The target is a UPF0728 protein-like protein from Eumetazoa. The binder, an antibody Fv, meets it at a site made up of strand and helix residues, with a small contribution from a loop.

Target sequence: MPQNARALIAYGPYEACYLVEHRKSRLQGVETVLFKDGHTVEFEEIEDWNMVEIWVNGQCVFKCDIRDLDYGSDGDLDPLCKKALEAVREAY

Starting design: VH: QVQLQESGPGLVKPSQTLSLTCSFSGFSDDDDDAALGWIRQPSGKGLEWLAYIDYKDNPDYNPSLKSRLTISKDTSKNQVSLKITSVTAADTAVYFCARKHGSRLDYWGQGTLVTVSS VL: DIQMTQSTSSLSASVGDRVTITCRASQRIIPMLAWYQQKPGKAVKLLIYYADLLESGVPSRFSGSGSGTDYTLTISSLQQEDFATYFCQQTYSKSETFGQGTKLEIK

The predicted pose of the binder on its target:
């Protein structure tokens, strides 16, 4: 437990191309690995720059800097995406 | 190749302001968003972060010391500076300049010893 | 603040030994923990970040493990250049903190 968790990804803005915006392109790998494992993913914007938090059942189970995640990957080769998946699996 | 080099006064008298400078070079385009900062190690003690300054010049200070700290960056000189006011013997330490990239302090200088003594 | 405890201040070991160094956090830090190597008169070197990810250029004999509050750094076959002081650091909170250090000495 949990298989088929509802994972909330809270993410802050970061700067790229001189613009500070909330962007999901670096979150694609995490979303993909969680979806392939049967989990539901929801997103919430937060104000903390560069922050990524993954919440399961009201508990923060994973935290990282969004700039450490790869662009547009499917997540299978990104070590942080693998750690995020493990954290969701190990919730509880 | 990334290089960080600290410069400091060596000896400072109590109640004075300690000023430190770090010269940095060798950052690639991939490193534009890195922060620079200061960590110290008092004699016989562990490491203590003091301040970071990000690429947009936003400072971040250790809350326990923030009333005495000022960090600044002069991009035209490739230098980061730290000032610590009202020093005491407790501020005797080796002071390190370091680069923070994401969650990592991936490059450090060799450190500079500052002694606070009468 | 999150306290980082390295309960062993000094270890003696011989070249070729497998060495483990432990670090305990006062709360869960999931898994924002790094390990550093400090030698006298030299720049501090990052070894491990996110508990078990090896920094580029660091020899593969170094590895990290742990989760929650308990973390370890392992050197699988100790080399002459590995005698140093090792620090853990949590980066989970804005008030980042370091362990007190573990000095690895030649037996």
């Amino acid at each position: 437990m949990p298989q088929n968790a509802r994972a909330l990804i809270a993410y802050g803005p970061y700067e790229a191309c001189y613009l500070v915006e909330h962007r999901k392109s670096r979150l694609q790998g995490v979303e993909t690995v969680l979806f392939k494992d049967g989990h539901t993913v929801e997103f919430e914007e937060i104000e903390d720059w560069n922050m990524v938090e993954i919440w399961v059942n009201g508990q923060c189970v994973f935290k990282c800097d969004i700039r450490d995640l790869d662009y547009g990957s499917d997540g299978d080769l990104d070590p942080l995406c693998k750690k995020a998946l493990e954290a969701v699996r190990e919730a509880y | 190749q990334v290089q960080l080099q600290e410069s400091g006064p060596g000896l400072v008298k109590p109640s004075q302001t300690l000023s430190l400078t770090c010269s940095f070079s060798g950052f690639s385009d991939d490193d534009d968003d890195a922060a620079l900062g200061w960590i110290r190690q008092p004699s016989g003690k562990g490491l203590e972060w003091l301040a970071y300054i990000d690429y947009k010049d936003n400072p971040d200070y250790n809350p326990s010391l923030k009333s005495r700290l000022t960090i600044s960056k002069d991009t035209s000189k490739n230098q980061v500076s730290l000032k610590i006011t009202s020093v005491t013997a407790a501020d005797t330490a080796v002071y390190f300049c370091a680069r923070k990239h994401g969650s990592r302090l991936d490059y450090w200088g060799q450190g500079t010893l500052v002694t606070v003594s009468s | 603040d999150i306290q980082m405890t390295q309960s062993t201040s000094s270890l003696s070991a011989s070249v070729g030994d497998r060495v483990t160094i432990t670090c305990r956090a006062s709360q869960r830090i999931i898994p924002m923990l790094a390990w550093y190597q400090q030698k006298p008169g030299k720049a501090v070197k990052l070894l491990i970040y996110y508990a078990d990810l090896l920094e580029s250029g660091v020899p593969s004999r170094f590895s990290g493990s742990g989760s929650g509050t308990d973390y370890t750094l392992t050197i699988s076959s100790l080399q002459q250049e590995d005698f140093a002081t090792y620090f853990c650091q949590q980066t989970y909170s804005k008030s980042e903190t370091f362990g007190q250090g573990t000095k690895l000495e030649i037996k």

Residues are numbered sequentially along each chain, not by an antibody scheme. All structures and binding effects described here come from computation rather than experiment.

## Mutant 1

The edits are G to D at VH position 102 and M to E at VL position 32. The glycine grazes target D65, R67 and D68, and the methionine rests against target K63 and C64. The modelled interaction gets much weaker, and the starting design is kept.

No reliable pose emerges. An acid near the target's aspartates may be repelled, and glutamate may be a poor substitute for a nonpolar contact, but the effects cannot be separated.

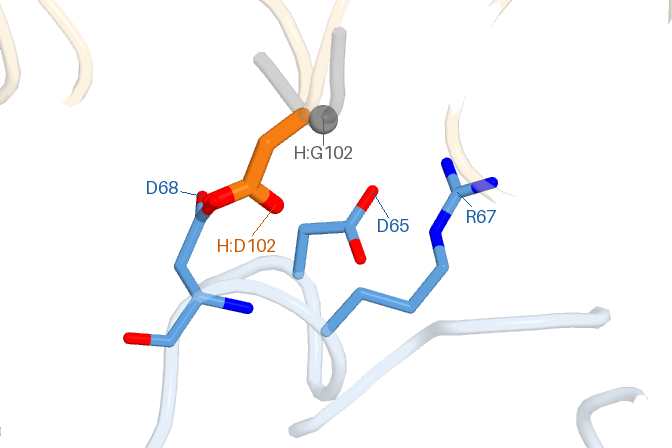
G to D at VH position 102 is overlaid on the earlier pose, with the old residue gray, the new one orange and target D65, R67 and D68 blue. Only one of the repeated predictions is pictured each time, with dashes for its possible hydrogen bonds; the discussion ignores those that don't recur across predictions.

## Mutant 2

This mutant combines Y to Q at VH position 55 with L to G at VL position 53. The tyrosine packs against and hydrogen-bonds to target E15, while the leucine lies on target P79, L80 and K83. The modelled interface deteriorates, so neither edit is retained.

The binder's placement is uncertain. Losing the ring, the leucine side chain or both probably removes useful packing.

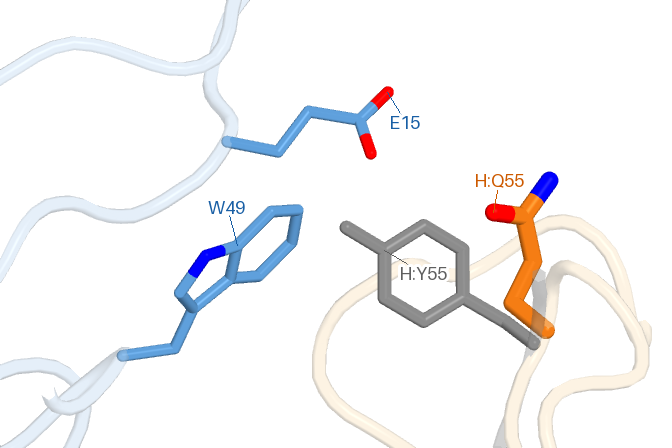
Y to Q at VH position 55 is overlaid on the earlier pose, with target E15 and W49.

## Mutant 3

Here S to R at VH position 103 accompanies P to Y at VL position 31. The serine has only marginal contact with target D65 and D68, and the proline sits against target F62 and K83. The pair is expected to reduce affinity and is dropped.

The new contacts cannot be assigned with confidence. Both replacements are much larger, so crowding is one possible cause.

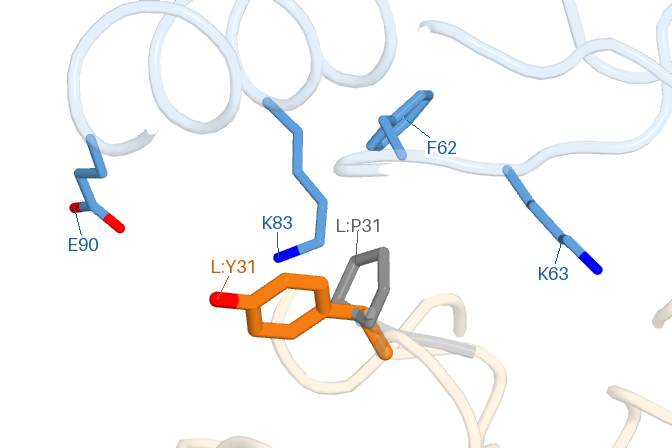
P to Y at VL position 31 is shown with target F62, K63, K83 and E90.

## Mutant 4

The edits are D to P at VH position 32 and I to L at VL position 30. The aspartate has no consistent target contact. The isoleucine lies along target C60, V61 and F62, and its backbone hydrogen-bonds to that of target K63. The modelled interaction gets much stronger, and this becomes the best design so far.

VH P32 only brushes target E15 and R67. VL L30 keeps the backbone bond but packs only against target C60, and VL P31 loses its contact with target K83. These contacts do not explain the gain. Proline may stiffen CDR-H1 or usefully remove charge from a very acidic loop, but neither edit is tested alone.

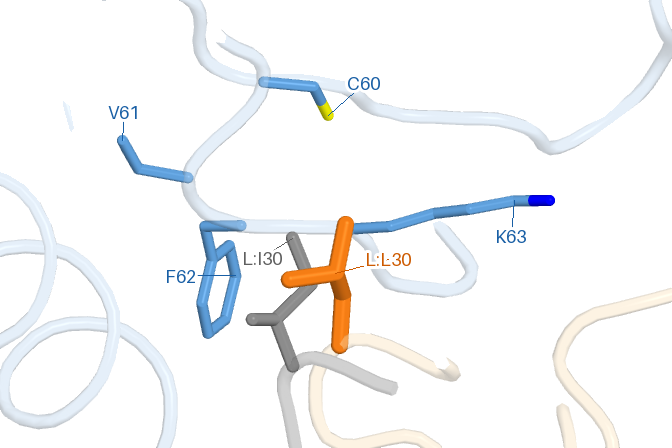
I to L at VL position 30 is shown with target C60, V61, F62 and K63.

## Mutant 5

The single edit is Y to H at VH position 55. In the best design so far, this tyrosine hydrogen-bonds to target E15 and packs against target E15 and Y18. The modelled interface improves, and the edit is carried forward.

Histidine keeps the bond and packing with target E15 but gives up target Y18. VH P32 now rests against that glutamate, and the like-charged VH D54 is no longer close to it. The smaller polar ring probably lets the surrounding loops fit the glutamate better.

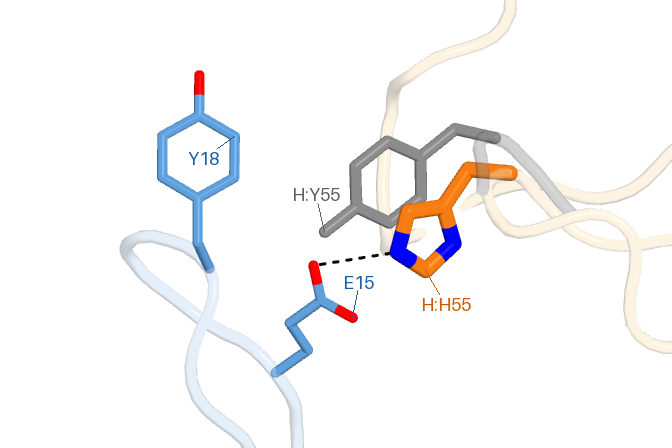
Y to H at VH position 55 is shown with target E15 and Y18.

## Mutant 6

The edit is G to Y at VH position 102, where glycine lightly touches target D65, R67 and D68. Predicted affinity is essentially unchanged, and glycine stays.

Tyrosine packs against those same residues. VH R104 gains a salt bridge to target D68, and the backbones of VH P32 and VL Y50 hydrogen-bond to target R67 and K83, respectively. However, VH D33 loses its salt bridge to target R26 and its packing against target R67, and VH S103 loses a backbone bond to target D68. Gains and losses appear to cancel.

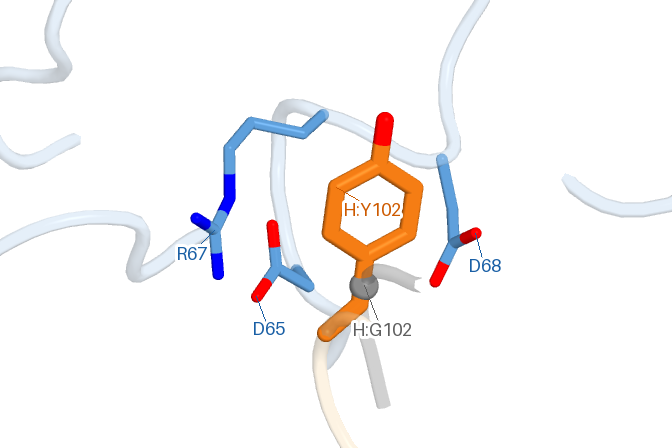
G to Y at VH position 102 is shown with target D65, R67 and D68.

## Mutant 7

Both edits are in VL: R to F at position 28 and Y to Q at position 50. The arginine hydrogen-bonds to the backbone of target C60. The tyrosine packs among target C64, D68, L80 and K83, and hydrogen-bonds to target D68 and the backbone of target D65. The modelled interface deteriorates sharply, and both edits are discarded.

VL F28 makes no lasting contact, while VL Q50 touches target L80 and bonds to the backbone of target K63. VL L30 loses its own bond to that backbone. Removing the well-connected tyrosine is probably the larger cost, although the other edit may contribute.

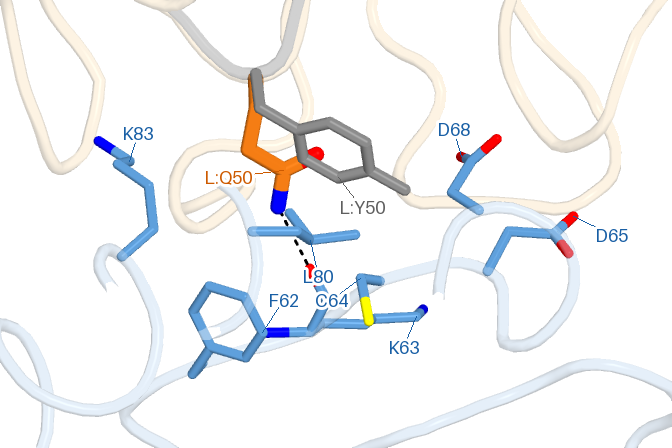
Y to Q at VL position 50 is shown with target residues including K63, C64, D65, D68, L80 and K83.

## Mutant 8

The edit is L to W at VL position 30. The leucine touches target C60 and shares a backbone hydrogen bond with target K63. With tryptophan, the modelled interaction gets weaker, so leucine remains.

The indole spreads over target C60, V61, F62 and K63. Some packing appears elsewhere, but VH P32, VH D33 and VL P31 lose theirs against target E15, R67 and F62, respectively. The bulky ring may shift the whole binder, so broader local contact need not mean a better fit.

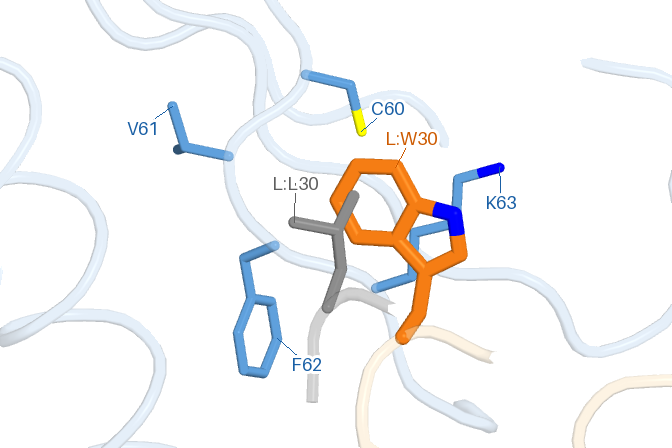
L to W at VL position 30 is shown with target C60, V61, F62 and K63.

## Mutant 9

This mutant carries M to R at VL position 32, where methionine lies against target K63 and C64. The edit is expected to reduce affinity greatly and is not kept.

There is no dependable pose to inspect. Arginine could be repelled by target K63, but mutant 1, with glutamate here alongside another edit, also fares badly. A need for uncharged packing would fit both results.

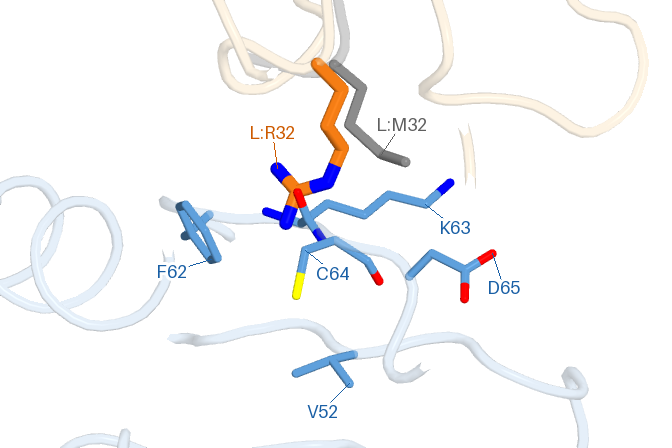
M to R at VL position 32 is overlaid on the earlier pose, with target V52, F62, K63, C64 and D65.

## Mutant 10

The edits are D to N at VH position 33 and Y to W at VL position 50. The aspartate forms a salt bridge with target R26 and packs against target R67. The tyrosine sits among target C64, D68, L80 and K83, bonding to target D65 and D68. The modelled interaction becomes far weaker, leaving the best design so far unchanged.

The model settles on no clear pose. Asparagine lacks the charge for the salt bridge, and tryptophan is larger than tyrosine and lacks its hydroxyl. Either could account for the loss.

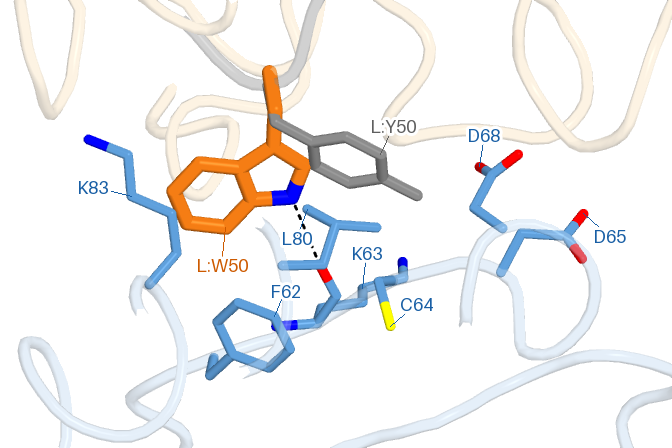
Y to W at VL position 50 is shown with target residues including C64, D65, D68, L80 and K83.

## Mutant 11

Here R to K at VH position 104 is paired with P to D at VL position 31. The arginine skims target D68, and the proline rests on target F62. Together the edits are expected to enhance affinity, and both enter the best design so far.

VH K104 remains in only slight contact with target D68. VL D31 packs against target K83 and forms a salt bridge with it, and the backbone of VL Y50 gains a bond to the same lysine. VL L30 loses its packing against target C60 and its backbone bond to target K63. The new charge pair is the likeliest benefit, though it is not isolated from the VH edit.

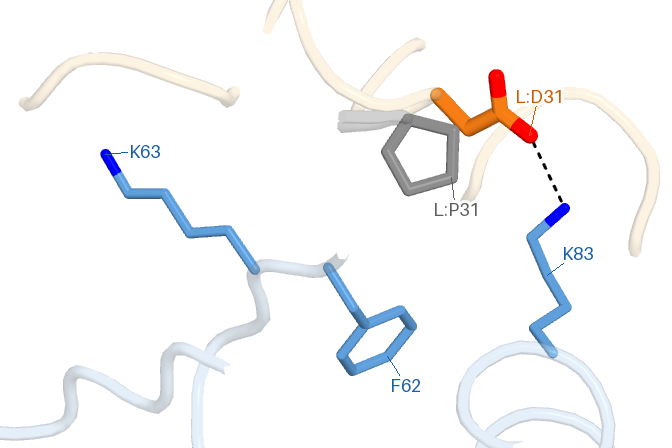
P to D at VL position 31 is shown with target F62, K63 and K83.

## Mutant 12

VL receives Y to V at position 50 and L to Q at position 53. The tyrosine contacts target C64, D65, D68, L80 and K83, and the leucine covers target P79, L80 and K83. The modelled interface deteriorates markedly, and the pair is set aside.

VL V50 reaches only target L80 and K83, without the tyrosine's hydrogen bonds, and VL Q53 touches only target P79. Valine seems too short to span strand and helix, and glutamine may be too polar for this patch.

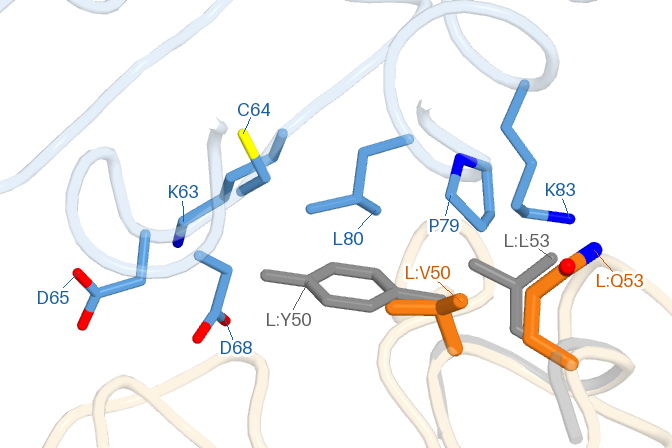
Y to V at VL position 50 and L to Q at VL position 53 are shown with target residues including C64, D68, P79, L80 and K83.

## Mutant 13

The edits are D to Y at VH position 33 and L to W at VL position 30. The aspartate pairs with target R26 and touches target R67, while the leucine now lies on target V61 and F62. The modelled interaction gets weaker, and neither edit is adopted.

VH Y33 packs against target Y14, R26 and R67, with a hydrogen bond replacing the salt bridge. VL W30 again covers target C60 through K63. Tryptophan alone causes a similar decline in mutant 8, so it may suffice here, leaving the tyrosine's effect unclear.

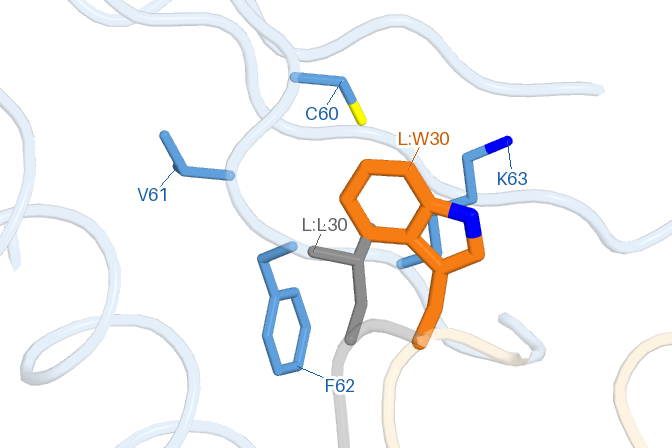
L to W at VL position 30 is shown beside target C60, V61, F62 and K63.

## Mutant 14

This mutant has Y to Q at VL position 50 and L to D at VL position 53. The tyrosine links target C64, D65 and D68 with target L80 and K83, and the leucine packs against target P79, L80 and K83. The edits are expected to reduce affinity substantially and are rejected.

No trustworthy pose results. Glutamine probably cannot replace the aromatic packing, and aspartate would place a charge against nonpolar target P79 and L80.

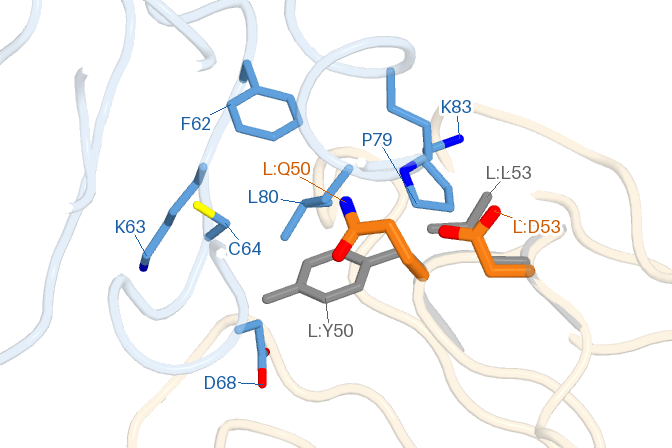
Y to Q at VL position 50 and L to D at VL position 53 are overlaid on the earlier pose, with target residues including C64, D68, P79, L80 and K83.

## Mutant 15

The edits are G to Y at VH position 102 and D to Q at VL position 52. The glycine grazes target D65, R67 and D68, and the aspartate forms a salt bridge with target K83. The modelled interaction gets much weaker, and both edits are dropped.

VL Q52 touches target K83 without a salt bridge. VH Y102 packs against target R67 and D68, while VH D33 again loses its bridge to target R26 and VL M32 loses contact with target C64. Because the tyrosine alone is neutral in mutant 6, the lost charge at VL position 52 is the likelier cause, although the backgrounds differ.

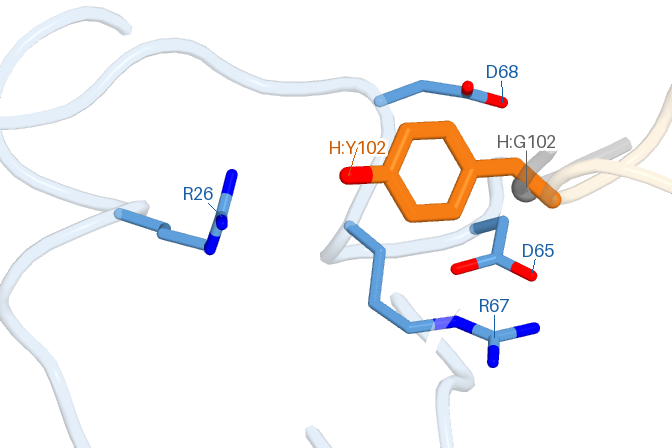
G to Y at VH position 102 is shown with target R26, D65, R67 and D68.

## The best design and what the predictions favor

Mutant 11 is the best overall, with a confidently modelled interface and a predicted interaction far stronger than at the start. It carries P32, H55 and K104 in VH, and L30 and D31 in VL.

Final design: VH: QVQLQESGPGLVKPSQTLSLTCSFSGFSDDDPDAALGWIRQPSGKGLEWLAYIDHKDNPDYNPSLKSRLTISKDTSKNQVSLKITSVTAADTAVYFCARKHGSKLDYWGQGTLVTVSS VL: DIQMTQSTSSLSASVGDRVTITCRASQRILDMLAWYQQKPGKAVKLLIYYADLLESGVPSRFSGSGSGTDYTLTISSLQQEDFATYFCQQTYSKSETFGQGTKLEIK

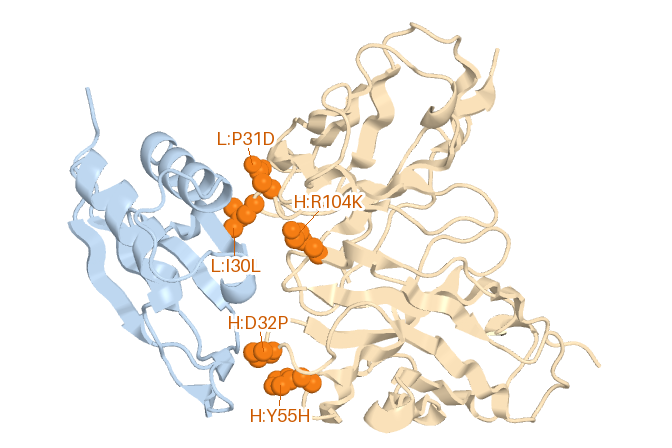
The final complex is shown with the target pale blue, the binder pale orange and the side chains that differ from the start as orange spheres.

The predictions favor a VL surface centered on Y50, whose ring and hydroxyl connect the target's strand and helices. Every mutant replacing it fares far worse, though each carries a second edit. Around it they favor nonpolar side chains of moderate size: VL L30 on target V61 and F62, VL M32 on target K63 and C64, and VL L53 on target P79 and L80. Acids at VL positions 31 and 52 complement target K83, and VL Y92 adds contact with target K63.

In VH, the predictions favor histidine over tyrosine at position 55, meeting target E15 alongside VH P32 and K56. The best design also keeps VH D33 paired with target R26 and the small, polar VH S103 bonded to target D68. The predictions argue against a charge at VL position 32, tryptophan at VL position 30, glycine or polar residues at VL position 53, and giving up the salt bridges to target K83.